Target, an AsnC family transcriptional regulator from Terracoccus luteus: MSRIDAVDRQILTELVGDARVSMRDLAARVHVSRANAYARVRRLIDDGVIERFTAQVAPEEVGLGTTAYVSMRIQQNSWQAVADHLSGVPGVEHIALCSGDFDVVALVRTRDTSHLRDLVLEDIRAVPGVVTTRTVVVLDEVRPVFGVGGAATAMANGAEPAPGS

Starting design, an 86-residue minibinder: GKERIVKLEKMTITVARSEEDGKDYLAIEYRNQKSGNVWNPRYELEELDKKELREIMQELLKAVESEDEKERIIALFKSVIEEMEQ

Here is the predicted structure of the unmutated complex.
Amino acid sequence: MSRIDAVDRQILTELVGDARVSMRDLAARVHVSRANAYARVRRLIDDGVIERFTAQVAPEEVGLGTTAYVSMRIQQNSWQAVADHLSGVPGVEHIALCSGDFDVVALVRTRDTSHLRDLVLEDIRAVPGVVTTRTVVVLDEVRPVFGVGGAATAMANGAEPAPGS
Amino acid sequence: GKERIVKLEKMTITVARSEEDGKDYLAIEYRNQKSGNVWNPRYELEELDKKELREIMQELLKAVESEDEKERIIALFKSVIEEMEQ
């Protein structure tokens, strides 16, 4: 059970934009003491609201020039086993259980189309429980910043006025 | 002051002088054992007053259960506060 108040949402917004923000600046921006800011981030980590801190890497700059979505139909009751296998496959960045015509979609990044073919044939289709696959190569992508208090979430109208400092 | 490190089960508290800019800092590395998530914020000591240091200490004391760990936290913060009075 996660309880997120308006200050927590502001903290999350700041951290998503710049996780390296100082405790001084974070506390000032969200209008709490430095001790309270620390305690709130610690709680957000412990509650699983903040899952981890990481760097966002441009795949092409590290030689991963091919991106694809691989959709899968899987056997009944195979989700956990498929997810566990795929989680260990290098190049598999995201795995989702889906509604609709396909059961699972994976986002994969590989060096090139030859390596994509190999990953699909040897590391996805070979997984027990995977019945069929369909691969869609990504031609271009945009990765916007995650919106904590974004369009779908009602922002508190009573949220504090913008800080004056 | 010399580097002071208090290593606890869920956190490591460091008071030291940065080699990069020569400023004294307080760092509190927090480790979530279940997720493996590590967070290591730091404060510049010259920007903190005694009240803020006590507030930080109180939040850390809430995070630990061992009386031995609590005593080590208190001793560290007491030493920092005493240095500020010089």
């Amino acid at each position: 059970m996660s309880r997120i108040d308006a200050v927590d949402r502001q903290i999350l917004t700041e951290l998503v934009g710049d996780a390296r923000v100082s405790m001084r600046d974070l506390a000032a921006r969200v209008h709490v003491s430095r001790a309270n800011a620390y305690a709130r981030v610690r709680r957000l980590i412990d509650d699983g609201v903040i899952e981890r801190f990481t760097a966002q890497v441009a795949p092409e700059e590290v030689g991963l020039g091919t991106t694809a979505y691989v959709s899968m139909r899987i056997q009944q009751n195979s989700w956990q086993a498929v997810a566990d296998h795929l989680s260990g496959v290098p190049g598999v960045e995201h795995i989702a259980l889906c509604s609709g015509d396909f059961d699972v979609v994976a986002l994969v990044r590989t060096r090139d189309t030859s390596h994509l073919r190999d990953l699909v044939l040897e590391d996805i289709r070979a997984v027990p429980g995977v019945v069929t696959t369909r691969t869609v190569v990504v031609l271009d992508e945009v990765r916007p910043v995650f919106g904590v208090g974004g369009a779908a979430t009602a922002m508190a109208n009573g949220a504090e006025p913008a800080p004056g400092s | 002051g010399k580097e002071r490190i208090v290593k606890l089960e869920k956190m490591t508290i460091t008071v030291a002088r940065s080699e990069e800019d020569g400023k004294d800092y307080l760092a509190i590395e927090y480790r979530n054992q279940k997720s493996g998530n590590v967070w290591n914020p730091r404060y510049e000591l010259e920007e903190l007053d005694k009240k803020e240091l006590r507030e930080i200490m109180q939040e850390l004391l809430k995070a630990v259960e061992s009386e031995d760990e609590k005593e080590r936290i208190i001793a560290l913060f007491k030493s920092v506060i005493e240095e500020m009075e010089q």

All structures and binding changes described here were computational predictions, not laboratory measurements.

## Mutant 1: N32S and L60M

Binder Asn32, on strand 3, had hydrogen-bonded to target Asp46, and Leu60, on helix 1, had rested against target Tyr38. The double mutant outperformed the starting design in silico and became the working design. Ser32 only grazed target Ile45 and Asp46, Met60 kept the Tyr38 contact, and binder Ile28 lost its own. Flexible methionine may have fitted the ring better, but neither change was tested alone.

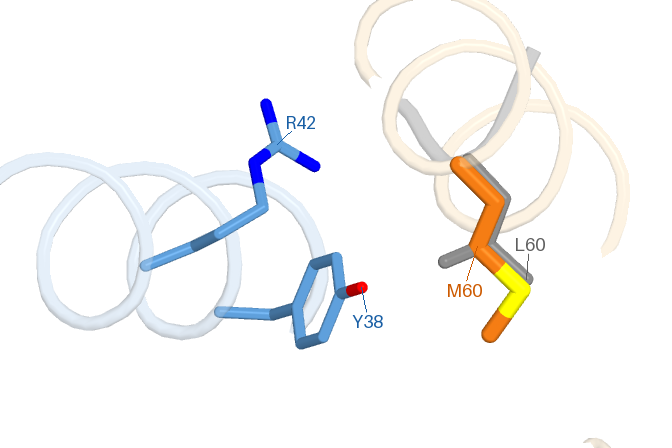
L60M beside target Tyr38 and Arg42, with the old side chain gray, the new one orange and target residues blue. Dashes in these pictures mark polar contacts in a single prediction; the discussion ignores those that don't recur across predictions.

## Mutant 2: W39V

Binder Trp39, on strand 4, had packed against target Met23, Tyr38, Val41, Arg42, Ile45 and Phe53. Valine was predicted to diminish binding sharply and was rejected. The mutant could not be placed on the target with confidence, probably because so small a side chain could not fill the largely hydrophobic site that the indole had occupied.

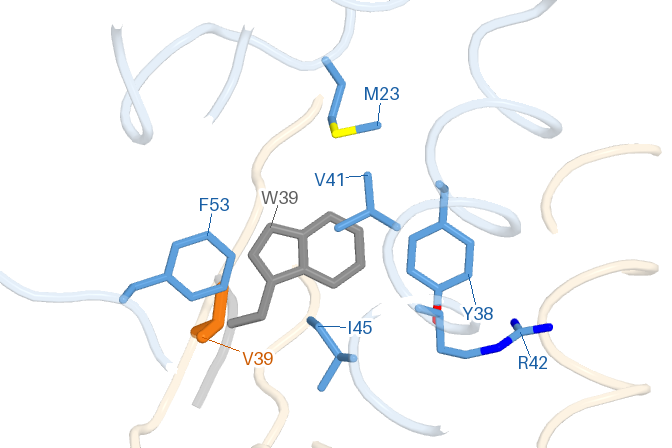
W39V, laid onto the earlier design's pose, with target Met23, Tyr38, Val41, Arg42, Ile45 and Phe53.

## Mutant 3: K34G and E59D

Binder Lys34, in a loop, had brushed target Asp46, Asp47 and Gly48. Glu59, on helix 1, had lain against target Ala35, Tyr38 and Ala39, forming a salt bridge and a backbone hydrogen bond with target Arg42. The mutant was predicted to bind more weakly and was dropped. Gly34 made no stable contact, and Asp59 kept the salt bridge but lost Ala35 and the hydrogen bond, while binder Asn37 gained a hydrogen bond to the target Phe53 backbone. A looser loop or the shorter acid could have been responsible.

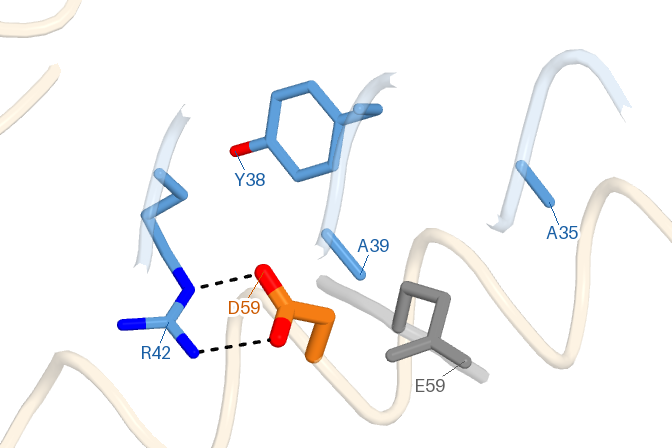
E59D with target Ala35, Tyr38, Ala39 and Arg42.

## Mutant 4: A63L

Binder Ala63, on helix 1, had sat against target Arg42. With leucine, the design underperformed badly in silico and was discarded. Leu63 still touched Arg42, but binder Glu59 lost its backbone hydrogen bond to that residue, suggesting that the added bulk displaced the arginine.

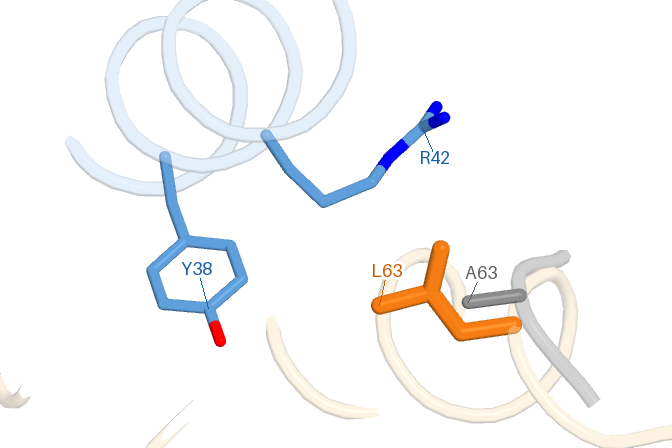
A63L near target Tyr38 and Arg42.

## Mutant 5: E59L

Binder Glu59 had combined packing on target Ala35, Tyr38 and Ala39 with polar bonds to target Arg42. Leucine was predicted to be very harmful and was not kept. No reliable binding pose emerged. A purely hydrocarbon side chain cannot pair with arginine, so the carboxylate was probably important.

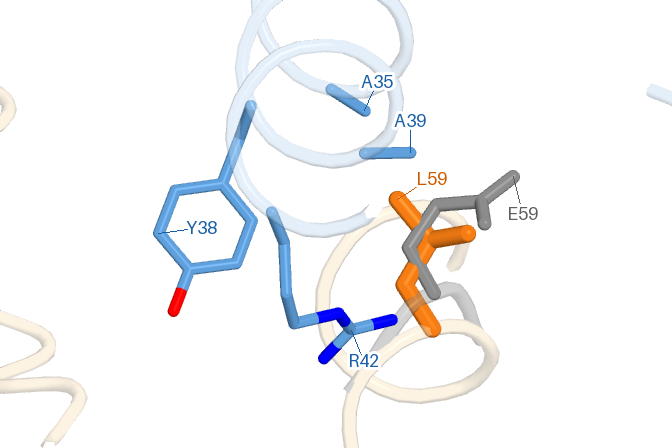
E59L with target Ala35, Tyr38, Ala39 and Arg42.

## Mutant 6: Y43F

Binder Tyr43, on strand 5, had contacted target Met23 and Arg34 and hydrogen-bonded to the Arg34 backbone. Removing its hydroxyl was predicted to boost binding, and Y43F joined the working design. Phe43 gave up the hydrogen bond but kept both neighbors and added target Tyr38, which binder Ile28 also regained. Closer nonpolar packing apparently outweighed the lost bond.

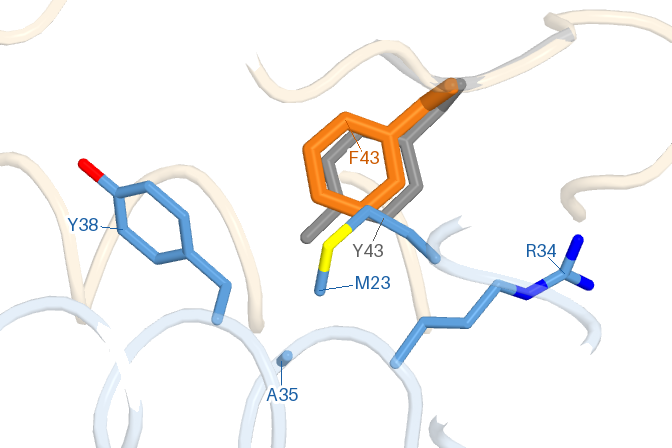
Y43F with target Met23, Arg34, Ala35 and Tyr38.

## Mutant 7: E71K

Binder Glu71, on helix 2, had made no lasting target contact. Reversing its charge was predicted to be harmless, and the working design stayed as it was. Lys71 also lay away from the target, presumably too far for its charge to matter.

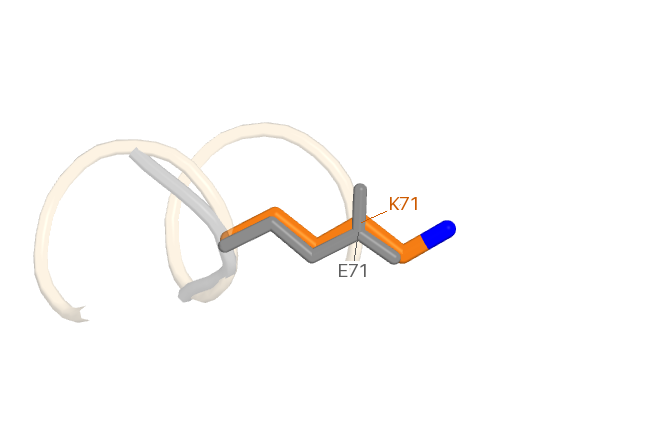
E71K, with no target residue near enough to be drawn.

## Mutant 8: Y30L and A63Y

Binder Tyr30, on strand 3, had packed against target Arg42 and Asp46 and hydrogen-bonded to the latter, while Ala63 had touched Arg42. The mutant was predicted to bind far more weakly and was rejected. Leu30 contacted target Tyr38 and Arg42 but lost Asp46, and Tyr63 met Arg42 and Asp46. As with A63L, binder Glu59 lost its backbone hydrogen bond to Arg42, again suggesting crowding, although the missing Tyr30 hydroxyl may also have contributed.

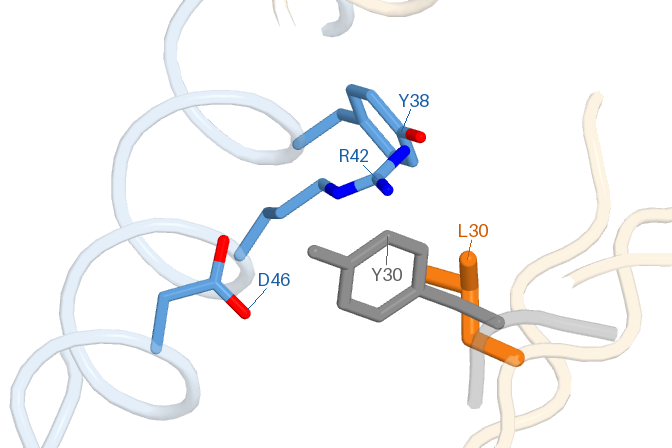
Y30L with target Tyr38, Arg42 and Asp46.

## Mutant 9: K62L

Binder Lys62, on helix 1, had only skimmed target Arg42. Leucine left predicted binding about the same and was not adopted. Leu62 remained peripheral. Binder Glu59 formed a salt bridge with Arg42 that the working design by then lacked, without evident benefit.

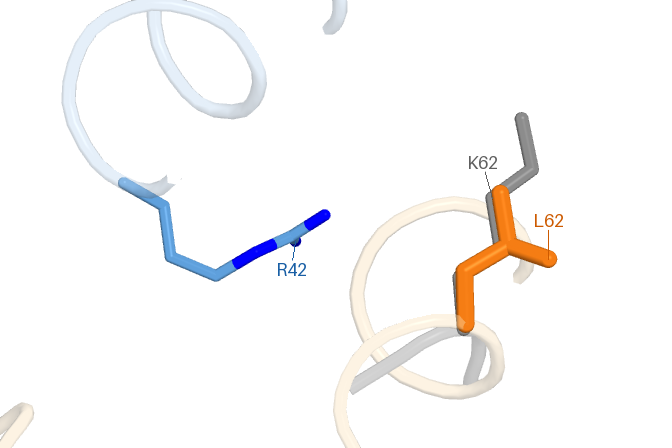
K62L beside target Arg42.

## Mutant 10: N37V

Binder Asn37, on strand 4, had lain against target Arg52 and Phe53 and hydrogen-bonded to the Phe53 backbone. Valine was predicted to be helpful and was carried forward. Val37 lost the hydrogen bond but added target Ile45 to its neighbors, while binder Ser32 gained a hydrogen bond to target Asp46 and Lys34 settled against the same aspartate. Valine favors strands and probably suited the nonpolar surface of Ile45 and Phe53 better than an amide.

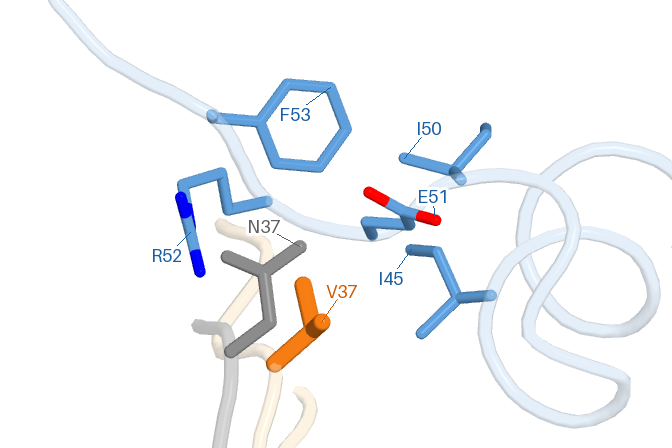
N37V with target Ile45, Ile50, Glu51, Arg52 and Phe53.

## Mutant 11: G1S and P41L

Gly1, at the binder's N-terminus, had no stable target contact, whereas Pro41, in a loop, had packed against target Met23 and Tyr38. The pair was predicted to be neutral and was not retained. Ser1 stayed clear of the target, and Leu41 kept both contacts, although binder Phe43 lost Tyr38. Either nonpolar residue seemed able to cover this patch.

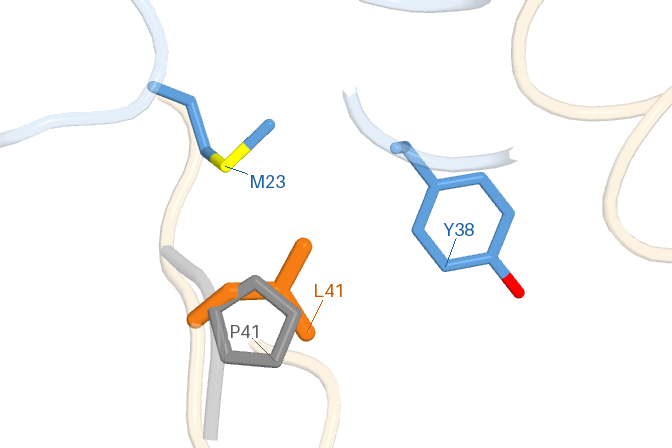
P41L with target Met23 and Tyr38.

## Mutant 12: E59D and K62L

Binder Glu59 had contacted target Ala35, Tyr38 and Ala39 and made a backbone hydrogen bond with target Arg42, which Lys62 had grazed. The mutant performed on par with the working design in silico and was set aside. Asp59 formed a salt bridge with Arg42, and Leu62 lost steady contact. Binder Ile56 gained target Tyr38, while Ser32 and Lys34 lost target Asp46. Aspartate thus seemed tolerable here, so the decline in mutant 3 may have reflected K34G or the different background.

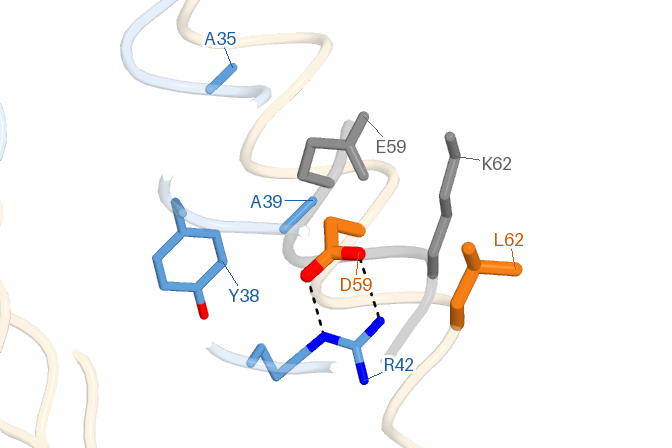
E59D and K62L with target Ala35, Tyr38, Ala39 and Arg42.

## Mutant 13: E46D

Binder Glu46, in a loop, had no persistent target partner. Shortening it had no appreciable predicted effect, and glutamate was kept. The aspartate likewise made no steady contact, as expected of a conservative change outside the interface.

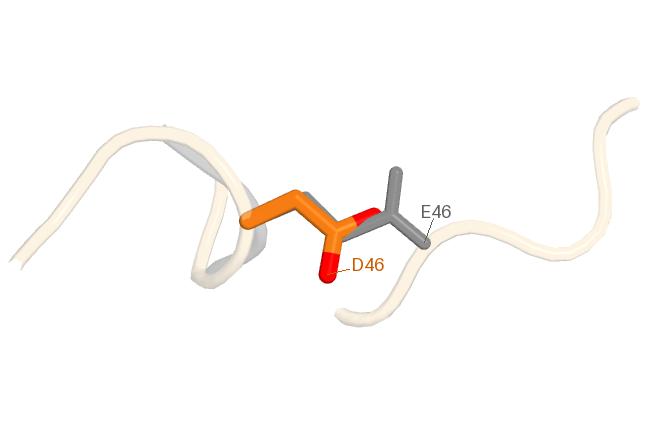
E46D, with no target residue close enough to be shown.

## Mutant 14: P41L

The exchange of binder Pro41, which had rested on target Met23 and Tyr38, was now made alone. It was predicted to be harmless but no improvement, so proline stayed. Leu41 again held both contacts while binder Phe43 lost Tyr38, suggesting that the larger residue merely redistributed the packing.

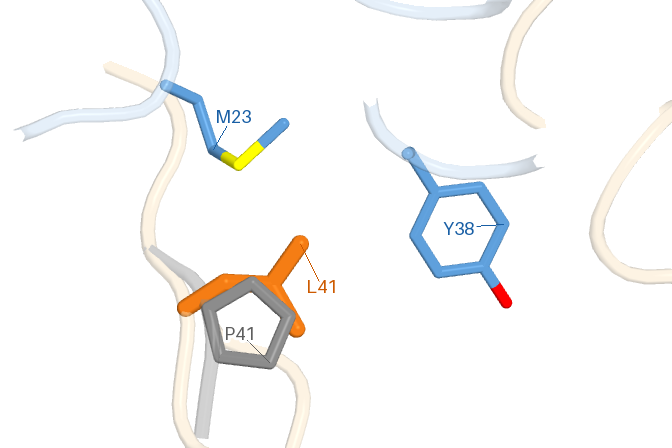
P41L beside target Met23 and Tyr38.

## Mutant 15: K34I and E52S

Binder Lys34 had leaned on target Asp46, and Glu52, on helix 1, had formed a salt bridge with target Arg34. Predicted binding was essentially unchanged, and neither change was kept. Ile34 preserved the Asp46 contact, but Ser52 lost its partner. That bridge may have been dispensable because binder Glu47 also paired with Arg34.

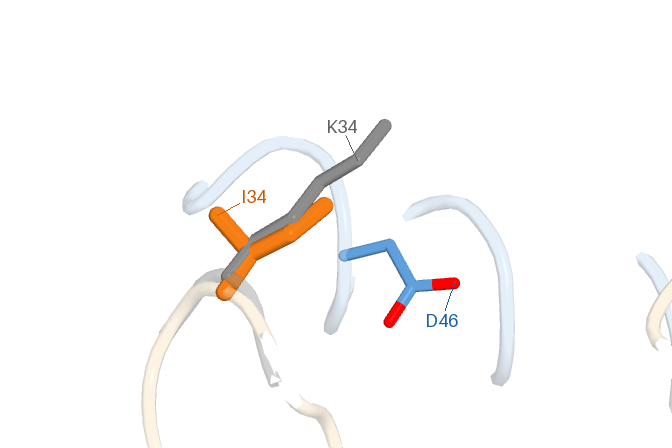
K34I beside target Asp46.

## Mutant 16: K50S

Binder Lys50, on helix 1, had not engaged the target steadily. Serine was predicted to be neutral and was not taken forward. Ser50 also stayed out of the interface, and binder Lys34 lost its contact with target Asp46, which evidently mattered little.

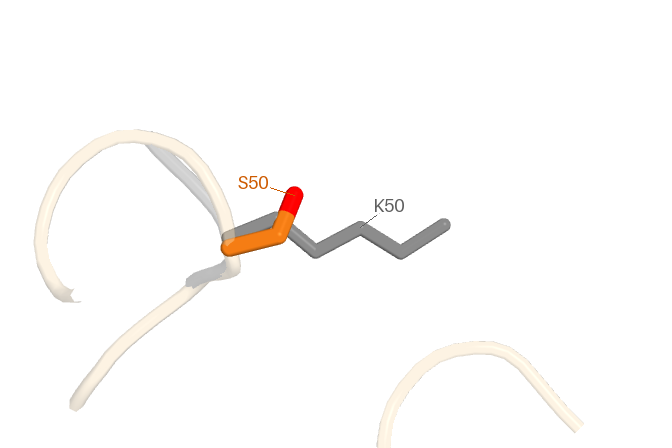
K50S, with no target residue within drawing distance.

## Mutant 17: I28V

Binder Ile28, on strand 3, had packed against target Tyr38. The mutant roughly matched the working design in silico and did not replace it. The shorter Val28 scarcely reached the ring, and binder Lys34 again lost target Asp46. Other residues around Tyr38 probably supplied enough packing.

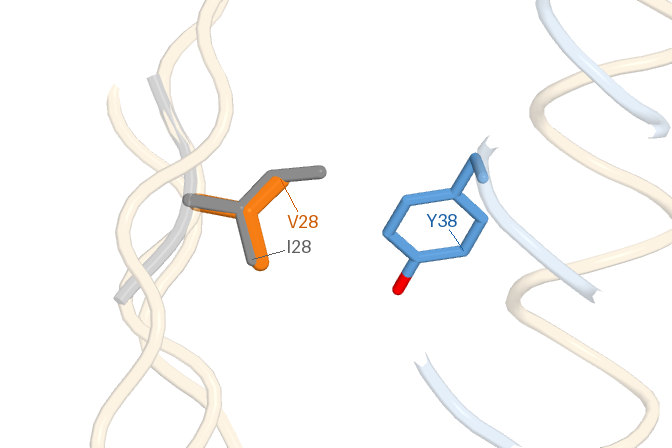
I28V beside target Tyr38.

## Mutant 18: R42L and E55N

The binder's own Arg42, on strand 5, had brushed target Met23, and Glu55, on helix 1, had brushed target Ser33 and Ala35. The pair was predicted to be harmless, without gain, and was not adopted. Leu42 and Asn55 only grazed Met23 and Ala35, respectively, consistent with positions at the interface's rim.

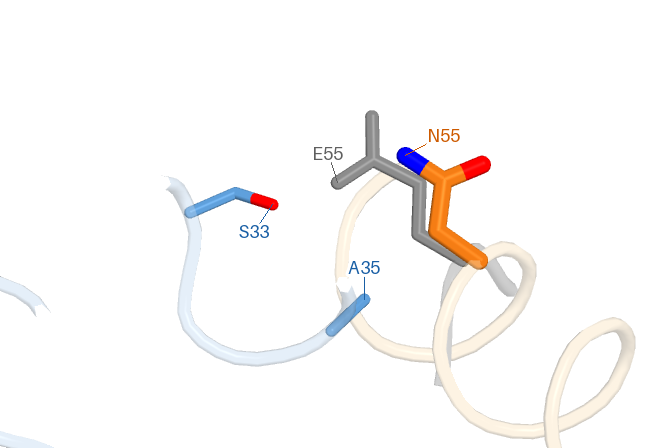
E55N near target Ser33 and Ala35.

## Final design and target preferences

The best design, mutant 10, carried N32S, N37V, Y43F and L60M. It far outperformed the starting design in silico, and its interface was predicted with confidence.

Final sequence: GKERIVKLEKMTITVARSEEDGKDYLAIEYRSQKSGVVWNPRFELEELDKKELREIMQEMLKAVESEDEKERIIALFKSVIEEMEQ

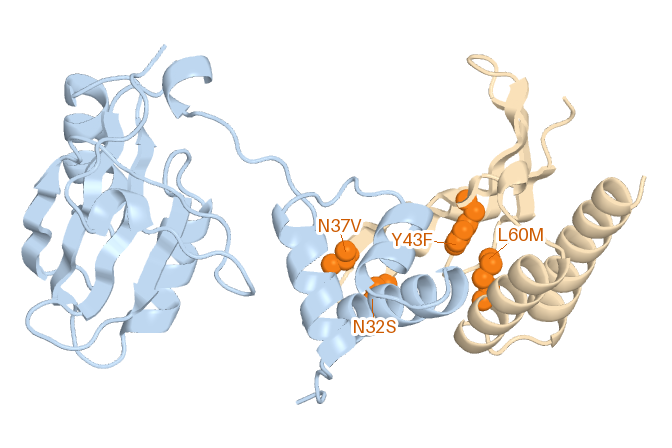
The whole final complex, with the target pale blue, the binder pale orange and side chains differing from the start as orange spheres.

The predictions favored a nonpolar center built on binder Trp39, whose large ring spanned the site formed by target Met23, Tyr38, Val41, Arg42, Ile45 and Phe53. On either side, packing was preferred to hydrogen bonds with the target backbone: valine at binder position 37 against Ile45 and Phe53, and phenylalanine at 43 against Met23 and Tyr38. Nonpolar residues at 28, 41 and 60 also covered Tyr38, with some latitude in size.

Around target Arg42, the predictions favored an acid at binder position 59 and a small residue at 63. Binder Tyr30 and Ser32 hydrogen-bonded to target Asp46, and Glu47 paired with target Arg24 and Arg34, although their individual contributions were not isolated. The changes to avoid, by these predictions, were shrinking Trp39, making position 59 hydrophobic and enlarging Ala63, while changes at the rim or away from the target offered little.